Mutating a nanobody against dihydroneopterin aldolase

Our target was 7,8-dihydroneopterin aldolase, an enzyme of folate biosynthesis, from a bacterium of the PVC group.

The target sequence, possibly one domain of the protein, was: MESKMDRIFIVDLKVMSLIGVYPEERESPQPLLINVALSCDLHAAGQSDVLEDTIDYHQLERSIVALVEESQVELLEVLAEQIAVLGLADMRVKEVVVRIEKTGALDASRAAAVEVIREQR

The starting binder, a nanobody, was: QVQLVETGGGLVQPGGSLRLSCTASGFTIKGYDMTWYRQAPGKQRELVAVIDGQTGSTNYTDSVRGRFTISRDNTKNMVYLQMNSLKPEDTAVYYCNVSGSRSWGQGTQVTVSS

Predicted complex (target, then binder):
Amino acid sequence: MESKMDRIFIVDLKVMSLIGVYPEERESPQPLLINVALSCDLHAAGQSDVLEDTIDYHQLERSIVALVEESQVELLEVLAEQIAVLGLADMRVKEVVVRIEKTGALDASRAAAVEVIREQR
Amino acid sequence: QVQLVETGGGLVQPGGSLRLSCTASGFTIKGYDMTWYRQAPGKQRELVAVIDGQTGSTNYTDSVRGRFTISRDNTKNMVYLQMNSLKPEDTAVYYCNVSGSRSWGQGTQVTVSS
Repeated sequence: MESKMDRIFIVDLKVMSLIGVYPEERESPQPLLINVALSCDLHAAGQSDVLEDTIDYHQLERSIVALVEESQVELLEVLAEQIAVLGLADMRVKEVVVRIEKTGALDASRAAAVEVIREQR
Repeated sequence: QVQLVETGGGLVQPGGSLRLSCTASGFTIKGYDMTWYRQAPGKQRELVAVIDGQTGSTNYTDSVRGRFTISRDNTKNMVYLQMNSLKPEDTAVYYCNVSGSRSWGQGTQVTVSS
């Protein structure tokens, strides 16, 4: 039997972070736009109406903010990996997709972005 | 007020073990995701381990997977980090954190040195 893959999203999480390799980037935080998709079965929660049957995305969002605001990493890939570790802490999450956009002042592009996809172990 | 106090750090030889404790006050940890971070001098604070508040399941960064174990005792309001097979690169100040909090404790120093 093939199960449908439901998803929970954290959409357009805006966080200021020190990110990038250039000296001016090390001195001033830049805005990051973060999107997280968690693949998990939502049927039980849709029947029971209790938080225990779903992913507590409020706690996850706040953990991501704490991680990213305090970060001094240079590469978006490092943040994305760490966010994926947080997203997969709940074994009911089958897959996490983390997309991070650096929406700073690129001359010809809206943003530079990375997206990582990680499956539950 | 929310407080997290880390203890159990110390000096240990490579291959040794330590158990860190995090005592929470001002809130009950039951139901909250709890995390350990570490920061070496001149380095970024990095995630080490997380224990899920809803399921009790755990995850780790690859550098510590298989060597470190995060656990919790909700009745004592405590979180632990069992660190085995310690390496010099594990030298850092270790912090625990409650998911959704910007409050950090002072941390506990772990030094792995021959």

The site lay across helices and adjoining loops of the target. One helical stretch carried Gln59, Ala66, Glu69 and Glu70; another presented the hydrophobic Val85, Leu86, Leu88 and Ala89, then led into a loop of Asp90, Met91 and Arg92. Numbering ran sequentially along each chain, rather than by an antibody scheme.

Every structure here was a model, and every verdict on binding was a prediction drawn from it, not a measurement. Each variant was made from, and compared with, the best design up to that point, which I will call the template.

1. When p.Gly31Asp and p.Ser99Ala were made together, the binder was predicted to bind the target better. In CDR1, Asp31 kept the hydrogen bond that glycine had made through the backbone to target Gln59. In CDR3, Ala99 grazed target Gln59 and Ser63, as serine had, and now Arg62 too. Such small shifts did not explain the gain, and neither mutation could be credited alone. Both entered the template.

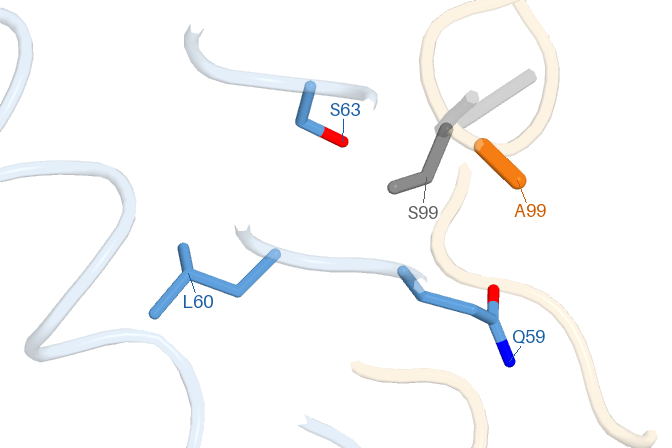
Close-up of p.Ser99Ala near target Gln59, Leu60 and Ser63, with the old side chain gray, the new one orange and the target's residues blue. Here and below, any dashes link polar atoms that lie close in one sampled model; a bond that most other predictions lack is treated as absent in the text.

2. The computed outcome of p.Asp52Asn was a more stable complex. This CDR2 residue rested against target Ala89 and Asp90, so the original aspartate had put one negative charge beside another. Asparagine has nearly the same shape but no charge, and it kept both contacts. The likely benefit was relief of repulsion at no cost in fit. Asn52 was carried forward.

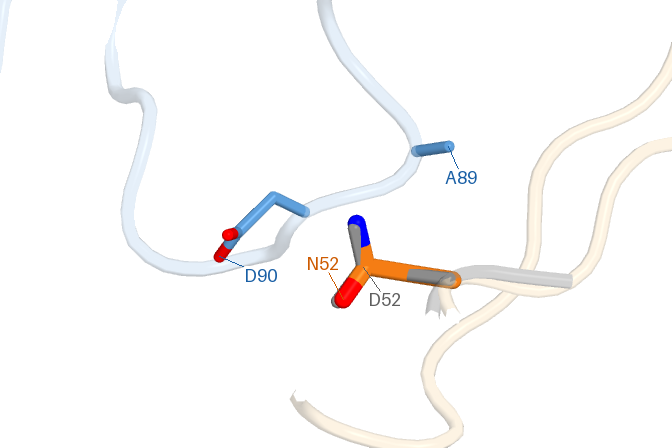
Close-up of p.Asp52Asn with target Ala89 and Asp90.

3. The variant with p.Ser57His and p.Arg102Asn was dropped, being predicted to bind worse. In CDR2, Ser57 had hydrogen-bonded to the backbone of target Ala89 and Met91; histidine kept only the Met91 bond. In CDR3, Arg102 had formed a salt bridge with target Glu69, which the short, neutral asparagine hardly reached. Binder Asn52 also left target Asp90, and binder Trp104 lost its hydrogen bond to target Glu70. A new backbone bond between binder Gly100 and target Arg62 apparently did not compensate. Either mutation could have been responsible.

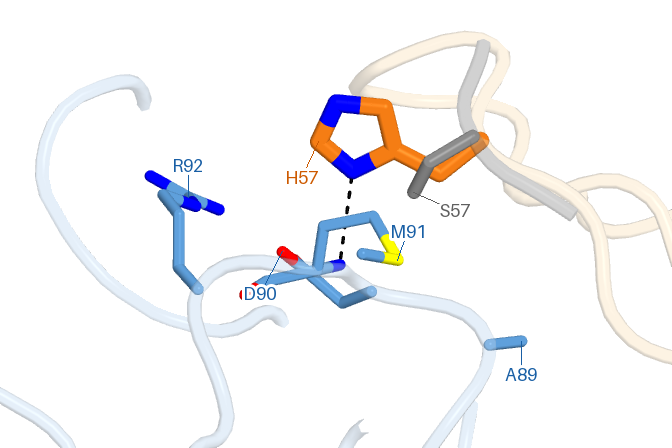
Close-up of p.Ser57His with target Ala89, Asp90, Met91 and Arg92.

4. Predicted affinity following p.Asn59Met and p.Arg102His turned out far lower. In the template, CDR2's Asn59 had hydrogen-bonded to the backbone of target Val85 while lying against Val85, Leu88 and Ala89. Methionine suits hydrophobic neighbors but cannot donate that bond, and histidine, short and mostly neutral, is a poor substitute in the salt bridge to target Glu69. The variant could not be placed reliably on the target, so these remained chemical inferences.

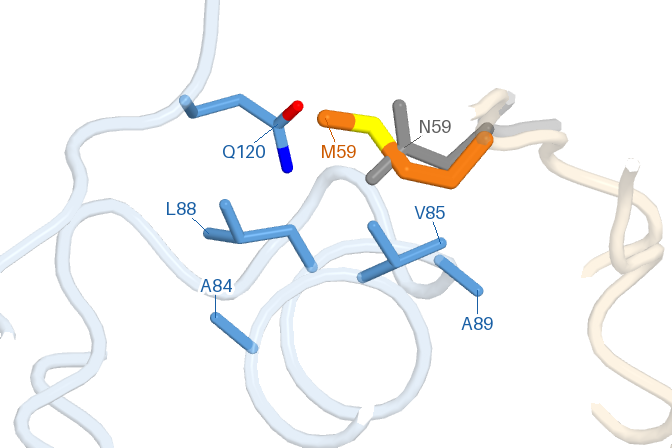
Close-up of p.Asn59Met with target Ala84, Val85, Leu88, Ala89 and Gln120.

5. The pair p.Ser57Thr and p.Asn59Leu, compared with the template, was predicted to reduce affinity sharply. Both original side chains had bonded to the target backbone, binder Ser57 at Ala89 and Met91, and binder Asn59 at Val85. Threonine keeps a hydroxyl but adds a methyl group, whereas leucine resembles asparagine in size but lacks its polar amide. Crowding or a lost hydrogen bond might have been to blame; no dependable binding geometry emerged to tell us.

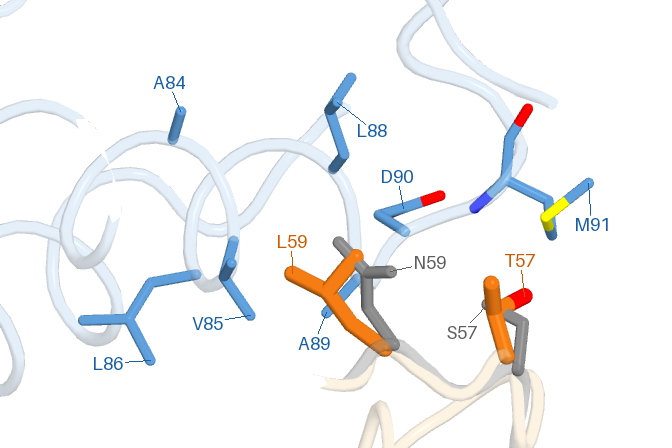
Close-up of p.Asn59Leu and p.Ser57Thr, laid onto the earlier design's pose, with target residues including Val85, Leu88, Ala89 and Met91.

6. When p.Asn52Glu was made, the binder was expected to bind far worse. Glutamate still touched target Ala89 and Asp90, but it brought back the negative charge beside Asp90, now on a longer side chain. Elsewhere, binder Arg45 lost a salt bridge to target Glu70, and binder Gln54 lost a hydrogen bond to target Arg92. With both acids ranking below asparagine, charge repulsion became the natural reading.

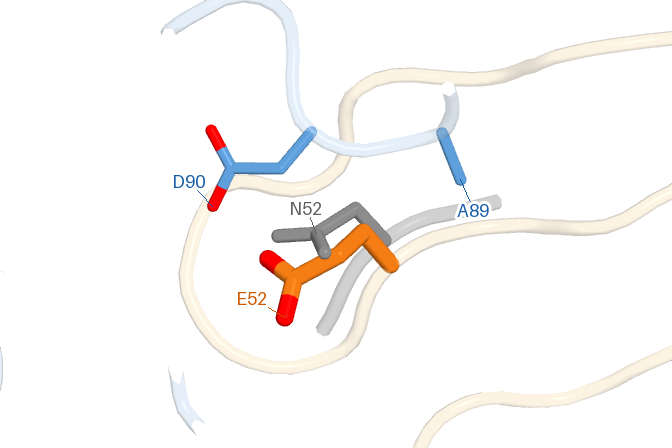
Close-up of p.Asn52Glu with target Ala89 and Asp90.

7. The modelled outcome of p.Ser101Gly was a complex of about the same stability. This CDR3 position only brushed target Ala66, whether as serine or glycine, so its side chain probably contributed little. Binder Arg45 and Trp104 both lost their bonds to target Glu70 without an evident penalty, which cautions us against trusting every contact in a model to matter. The template kept its serine.

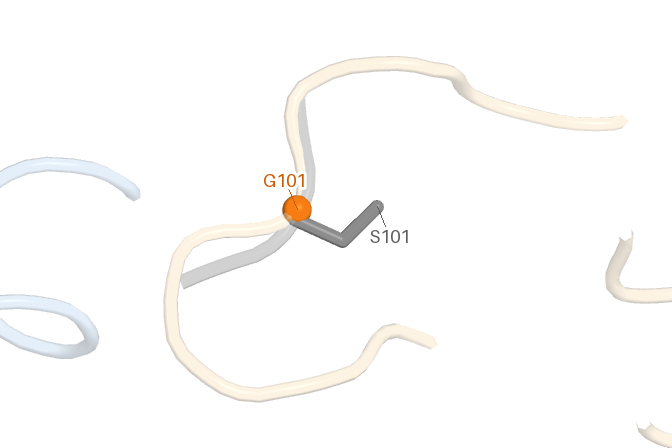
Close-up of p.Ser101Gly, with no target residue near enough to be drawn.

8. The variant with p.Val50Asn and p.Gln54Glu was discarded, with much weaker predicted binding. Within CDR2, Val50 had nestled against target Val85, Leu86 and Ala89, a hydrophobic patch that offers a polar amide little. Binder Gln54 had hydrogen-bonded to target Arg92 and to the backbone of target Thr54 and Asp56. Glutamate would give up the ability to donate hydrogen bonds and bring a negative charge toward Asp56. Either could plausibly have hurt, but the modelled complex was too uncertain to inspect.

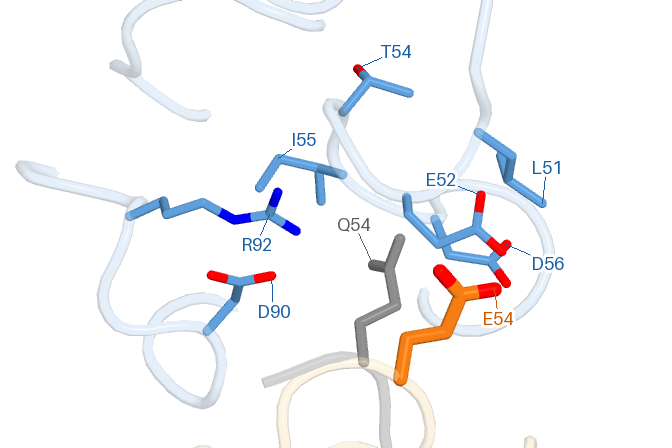
Close-up of p.Gln54Glu with target residues including Leu51, Thr54, Asp56 and Arg92.

9. Computed affinity following p.Gly53Ser turned out higher. Glycine at this CDR2 position had made no consistent contact, and serine reached target Gln59 only lightly. Around it, binder Asp33 settled against target Gln59 and binder Arg102 against target Glu70, while binder Asp31 lost its bond to Gln59 and binder Arg45 its salt bridge to Glu70. Serine is less flexible than glycine and may have steadied the loop, although the contacts gave no clear explanation. Ser53 joined the template.

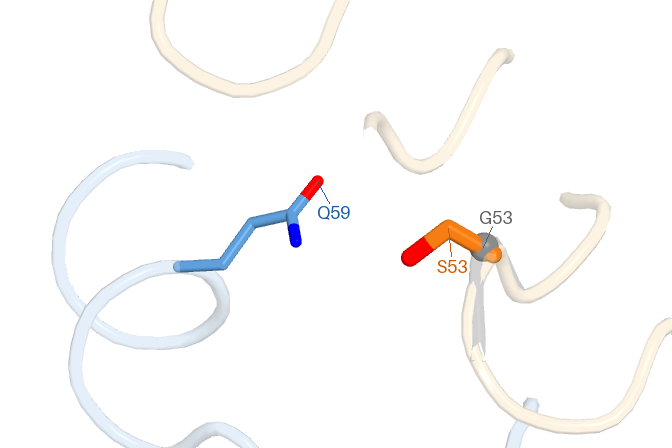
Close-up of p.Gly53Ser with target Gln59.

10. The pair p.Thr55Val and p.Ser101Gly, compared with the template, was predicted to enhance affinity. In CDR2, Thr55 had leaned on target Arg92; valine, similar in shape with a methyl in place of the hydroxyl, lay against both Arg92 and Asp90. Even charged residues offer carbon atoms for such packing. Gly101 skimmed target Ala66 and Glu70, and binder Asn59 lost contact with target Ala89. Since p.Ser101Gly alone had been neutral, valine was the likelier contributor, though that comparison had used an earlier template. Both mutations were kept.

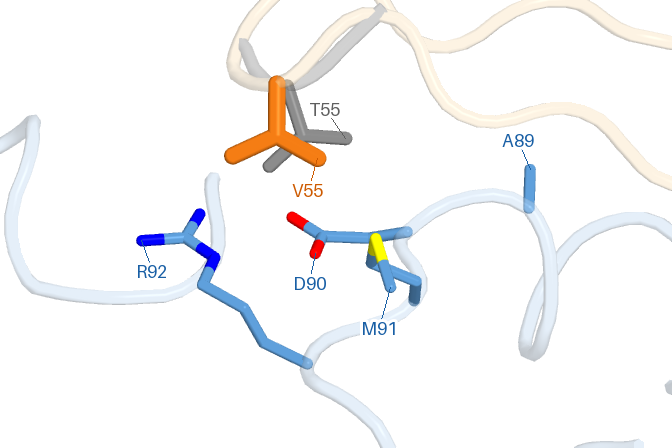
Close-up of p.Thr55Val with target Ala89, Asp90, Met91 and Arg92.

11. When p.Ser57Arg and p.Asn59Gly were introduced, the binder was predicted to bind far worse. A long, charged side chain replaced the small serine beside target Ala89 and Met91, while glycine removed the amide that had bonded to target Val85, along with the packing against Val85 and Leu88. No convincing complex was obtained. I would infer that the prospect of pairing arginine with nearby target Asp90 did not make up for disturbing both positions.

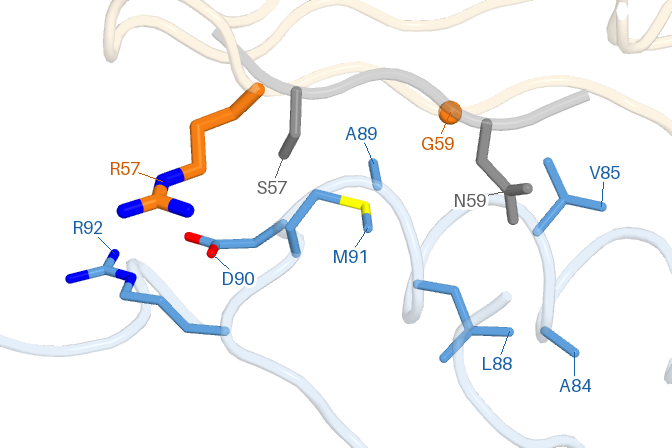
Close-up of p.Ser57Arg and p.Asn59Gly with target residues including Val85, Leu88, Ala89, Asp90 and Met91.

12. The predicted outcome of p.Asp31Lys with p.Arg102Tyr was a less stable complex. Lys31 restored the backbone hydrogen bond to target Gln59, which Asp31 by then scarcely touched. Tyr102, however, made no lasting contact, where arginine had paired with target Glu69 and lain against Ala66 and Glu70. Binder Leu47, Ser53 and Asn59 gained contacts, while binder Asp33 and Trp104 lost some. Removing a positive charge from this acidic patch seemed the likelier cause, but the mutations were not separated. The template stood.

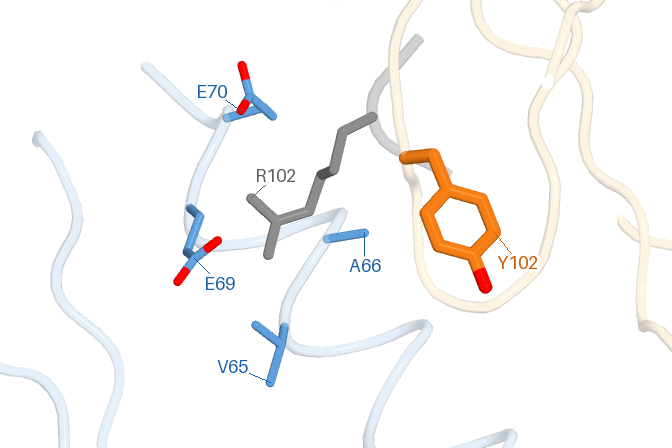
Close-up of p.Arg102Tyr with target Val65, Ala66, Glu69 and Glu70.

13. The p.Ser57Ile variant was dropped, as it was expected to bind far worse. Here position 57 changed on its own, so the loss could be assigned to it. Isoleucine is branched and hydrophobic, with no hydroxyl to replace serine's bonds to the backbone of target Ala89 and Met91. The binder found no well-defined placement, consistent with those bonds helping to hold it in position.

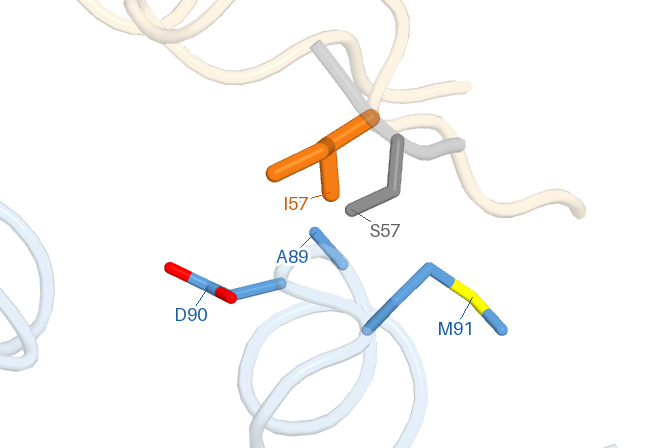
Close-up of p.Ser57Ile with target Ala89, Asp90 and Met91.

14. Modelled affinity following p.Asp31Gln and p.Asp33Arg turned out far lower. In CDR1, Asp31 had been marginal to the interface, whereas Asp33 had rested against target Gln59 and bonded to it through the backbone. Arginine meant more bulk and a reversed charge at the closer position, making it my first suspect. With paired mutations and no trustworthy structure, that stayed a guess, and both aspartates remained.

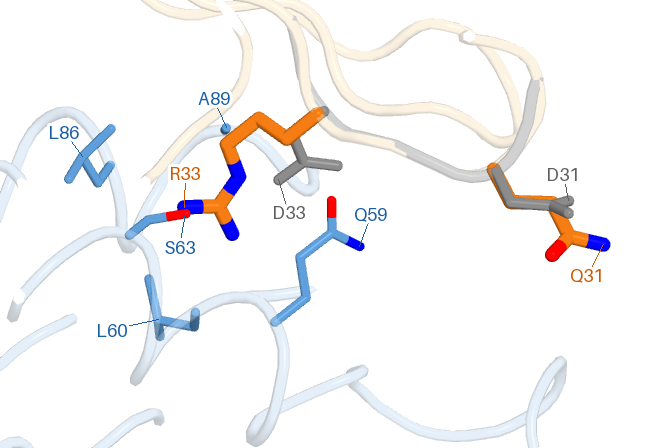
Close-up of p.Asp33Arg and p.Asp31Gln, laid onto the earlier design's pose, with target Gln59, Leu60, Ser63, Leu86 and Ala89.

15. The mutation p.Asn52Arg, compared with the template, was predicted to reduce affinity. You might have expected a salt bridge with target Asp90, but arginine left that residue and bonded to the backbone of target Asp56, keeping only the Ala89 contact. Binder Val50 came away from target Val85 and Ala89, and binder Val55 from target Asp90, although binder Ser57, Thr58 and Asn59 gained contacts. The long side chain appeared to disturb its neighbors' packing, so the compact, neutral asparagine stayed.

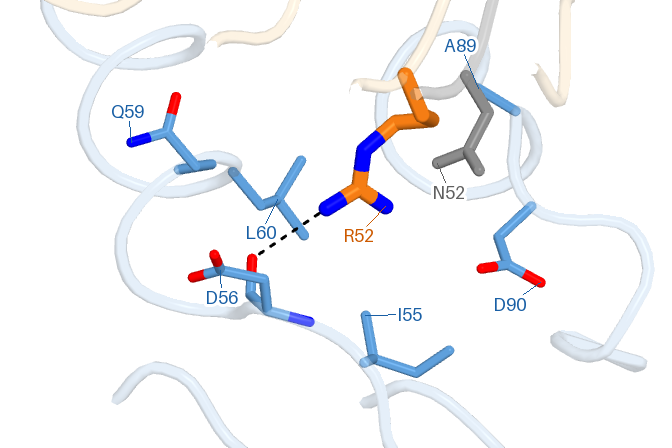
Close-up of p.Asn52Arg with target residues including Asp56, Gln59, Ala89 and Asp90.

16. When p.Ser57Tyr was made, the binder was predicted to bind far worse. Tyrosine spread over target Asp90, Met91 and Arg92, but made neither of serine's backbone hydrogen bonds. Binder Asn52 lost its contacts with target Ala89 and Asp90, and binder Leu47 left target Gln82, while binder Asn59 regained target Ala89. Broader packing by the ring apparently could not replace a small, well-placed hydroxyl.

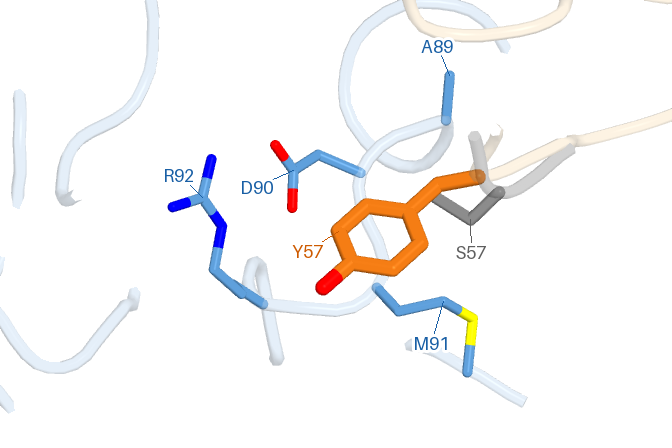
Close-up of p.Ser57Tyr with target Ala89, Asp90, Met91 and Arg92.

17. The computed outcome of p.Ser57Met was a much less stable complex. Methionine is flexible and unbranched, yet it too lacks a donor for the backbone of target Ala89 and Met91, and no reliable arrangement of the two proteins resulted. Branching alone therefore seemed unlikely to explain this position's intolerance; small size and hydrogen bonding fitted the results better. Ser57 was retained.

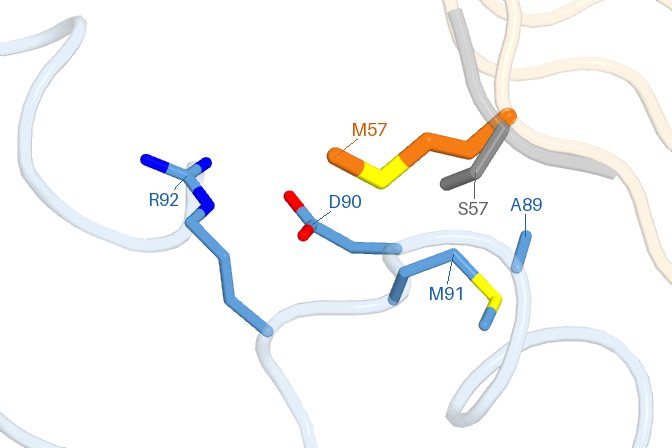
Close-up of p.Ser57Met with target Ala89, Asp90, Met91 and Arg92.

The best design overall was variant 10, carrying p.Gly31Asp, p.Asp52Asn, p.Gly53Ser, p.Thr55Val, p.Ser99Ala and p.Ser101Gly. It was predicted to bind far better than the starting nanobody, with a confidently modelled interface.

Its sequence was: QVQLVETGGGLVQPGGSLRLSCTASGFTIKDYDMTWYRQAPGKQRELVAVINSQVGSTNYTDSVRGRFTISRDNTKNMVYLQMNSLKPEDTAVYYCNVAGGRSWGQGTQVTVSS

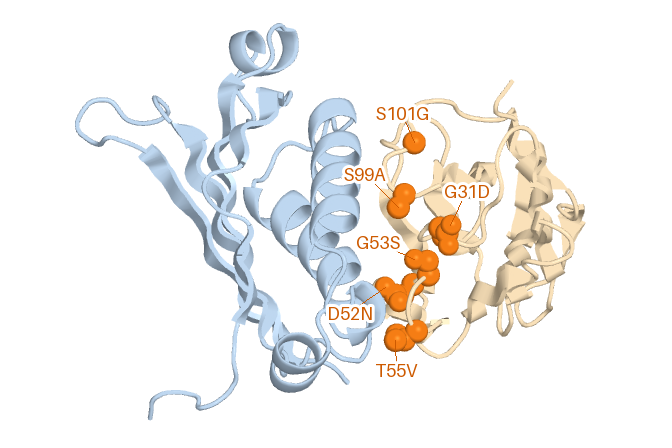
The whole final complex, with the target pale blue, the binder pale orange and the side chains that differ from the start shown as orange spheres.

So what did this target want? The predictions favored a CDR2 fitted closely to the target stretch from Val85 to Arg92. The clearest preferences were a small hydroxyl at binder position 57, bonding to the target backbone, and a compact, neutral amide at binder position 52, beside target Asp90. Serine was favored over glycine at binder position 53, and probably valine over threonine at 55.

Other preferences were less certain, resting on contacts and paired mutations. Binder Leu47 and Val50 covered the hydrophobic patch at target Val85 and Leu86, the amides of binder Gln54 and Asn59 bonded to the target backbone, binder Asp33 met target Gln59, and binder Arg102 supplied a positive charge for target Glu69. The predictions argued against an acid or a long arginine at binder position 52, against larger side chains at 57, and against trading hydrogen bonds to the target backbone for hydrophobic bulk.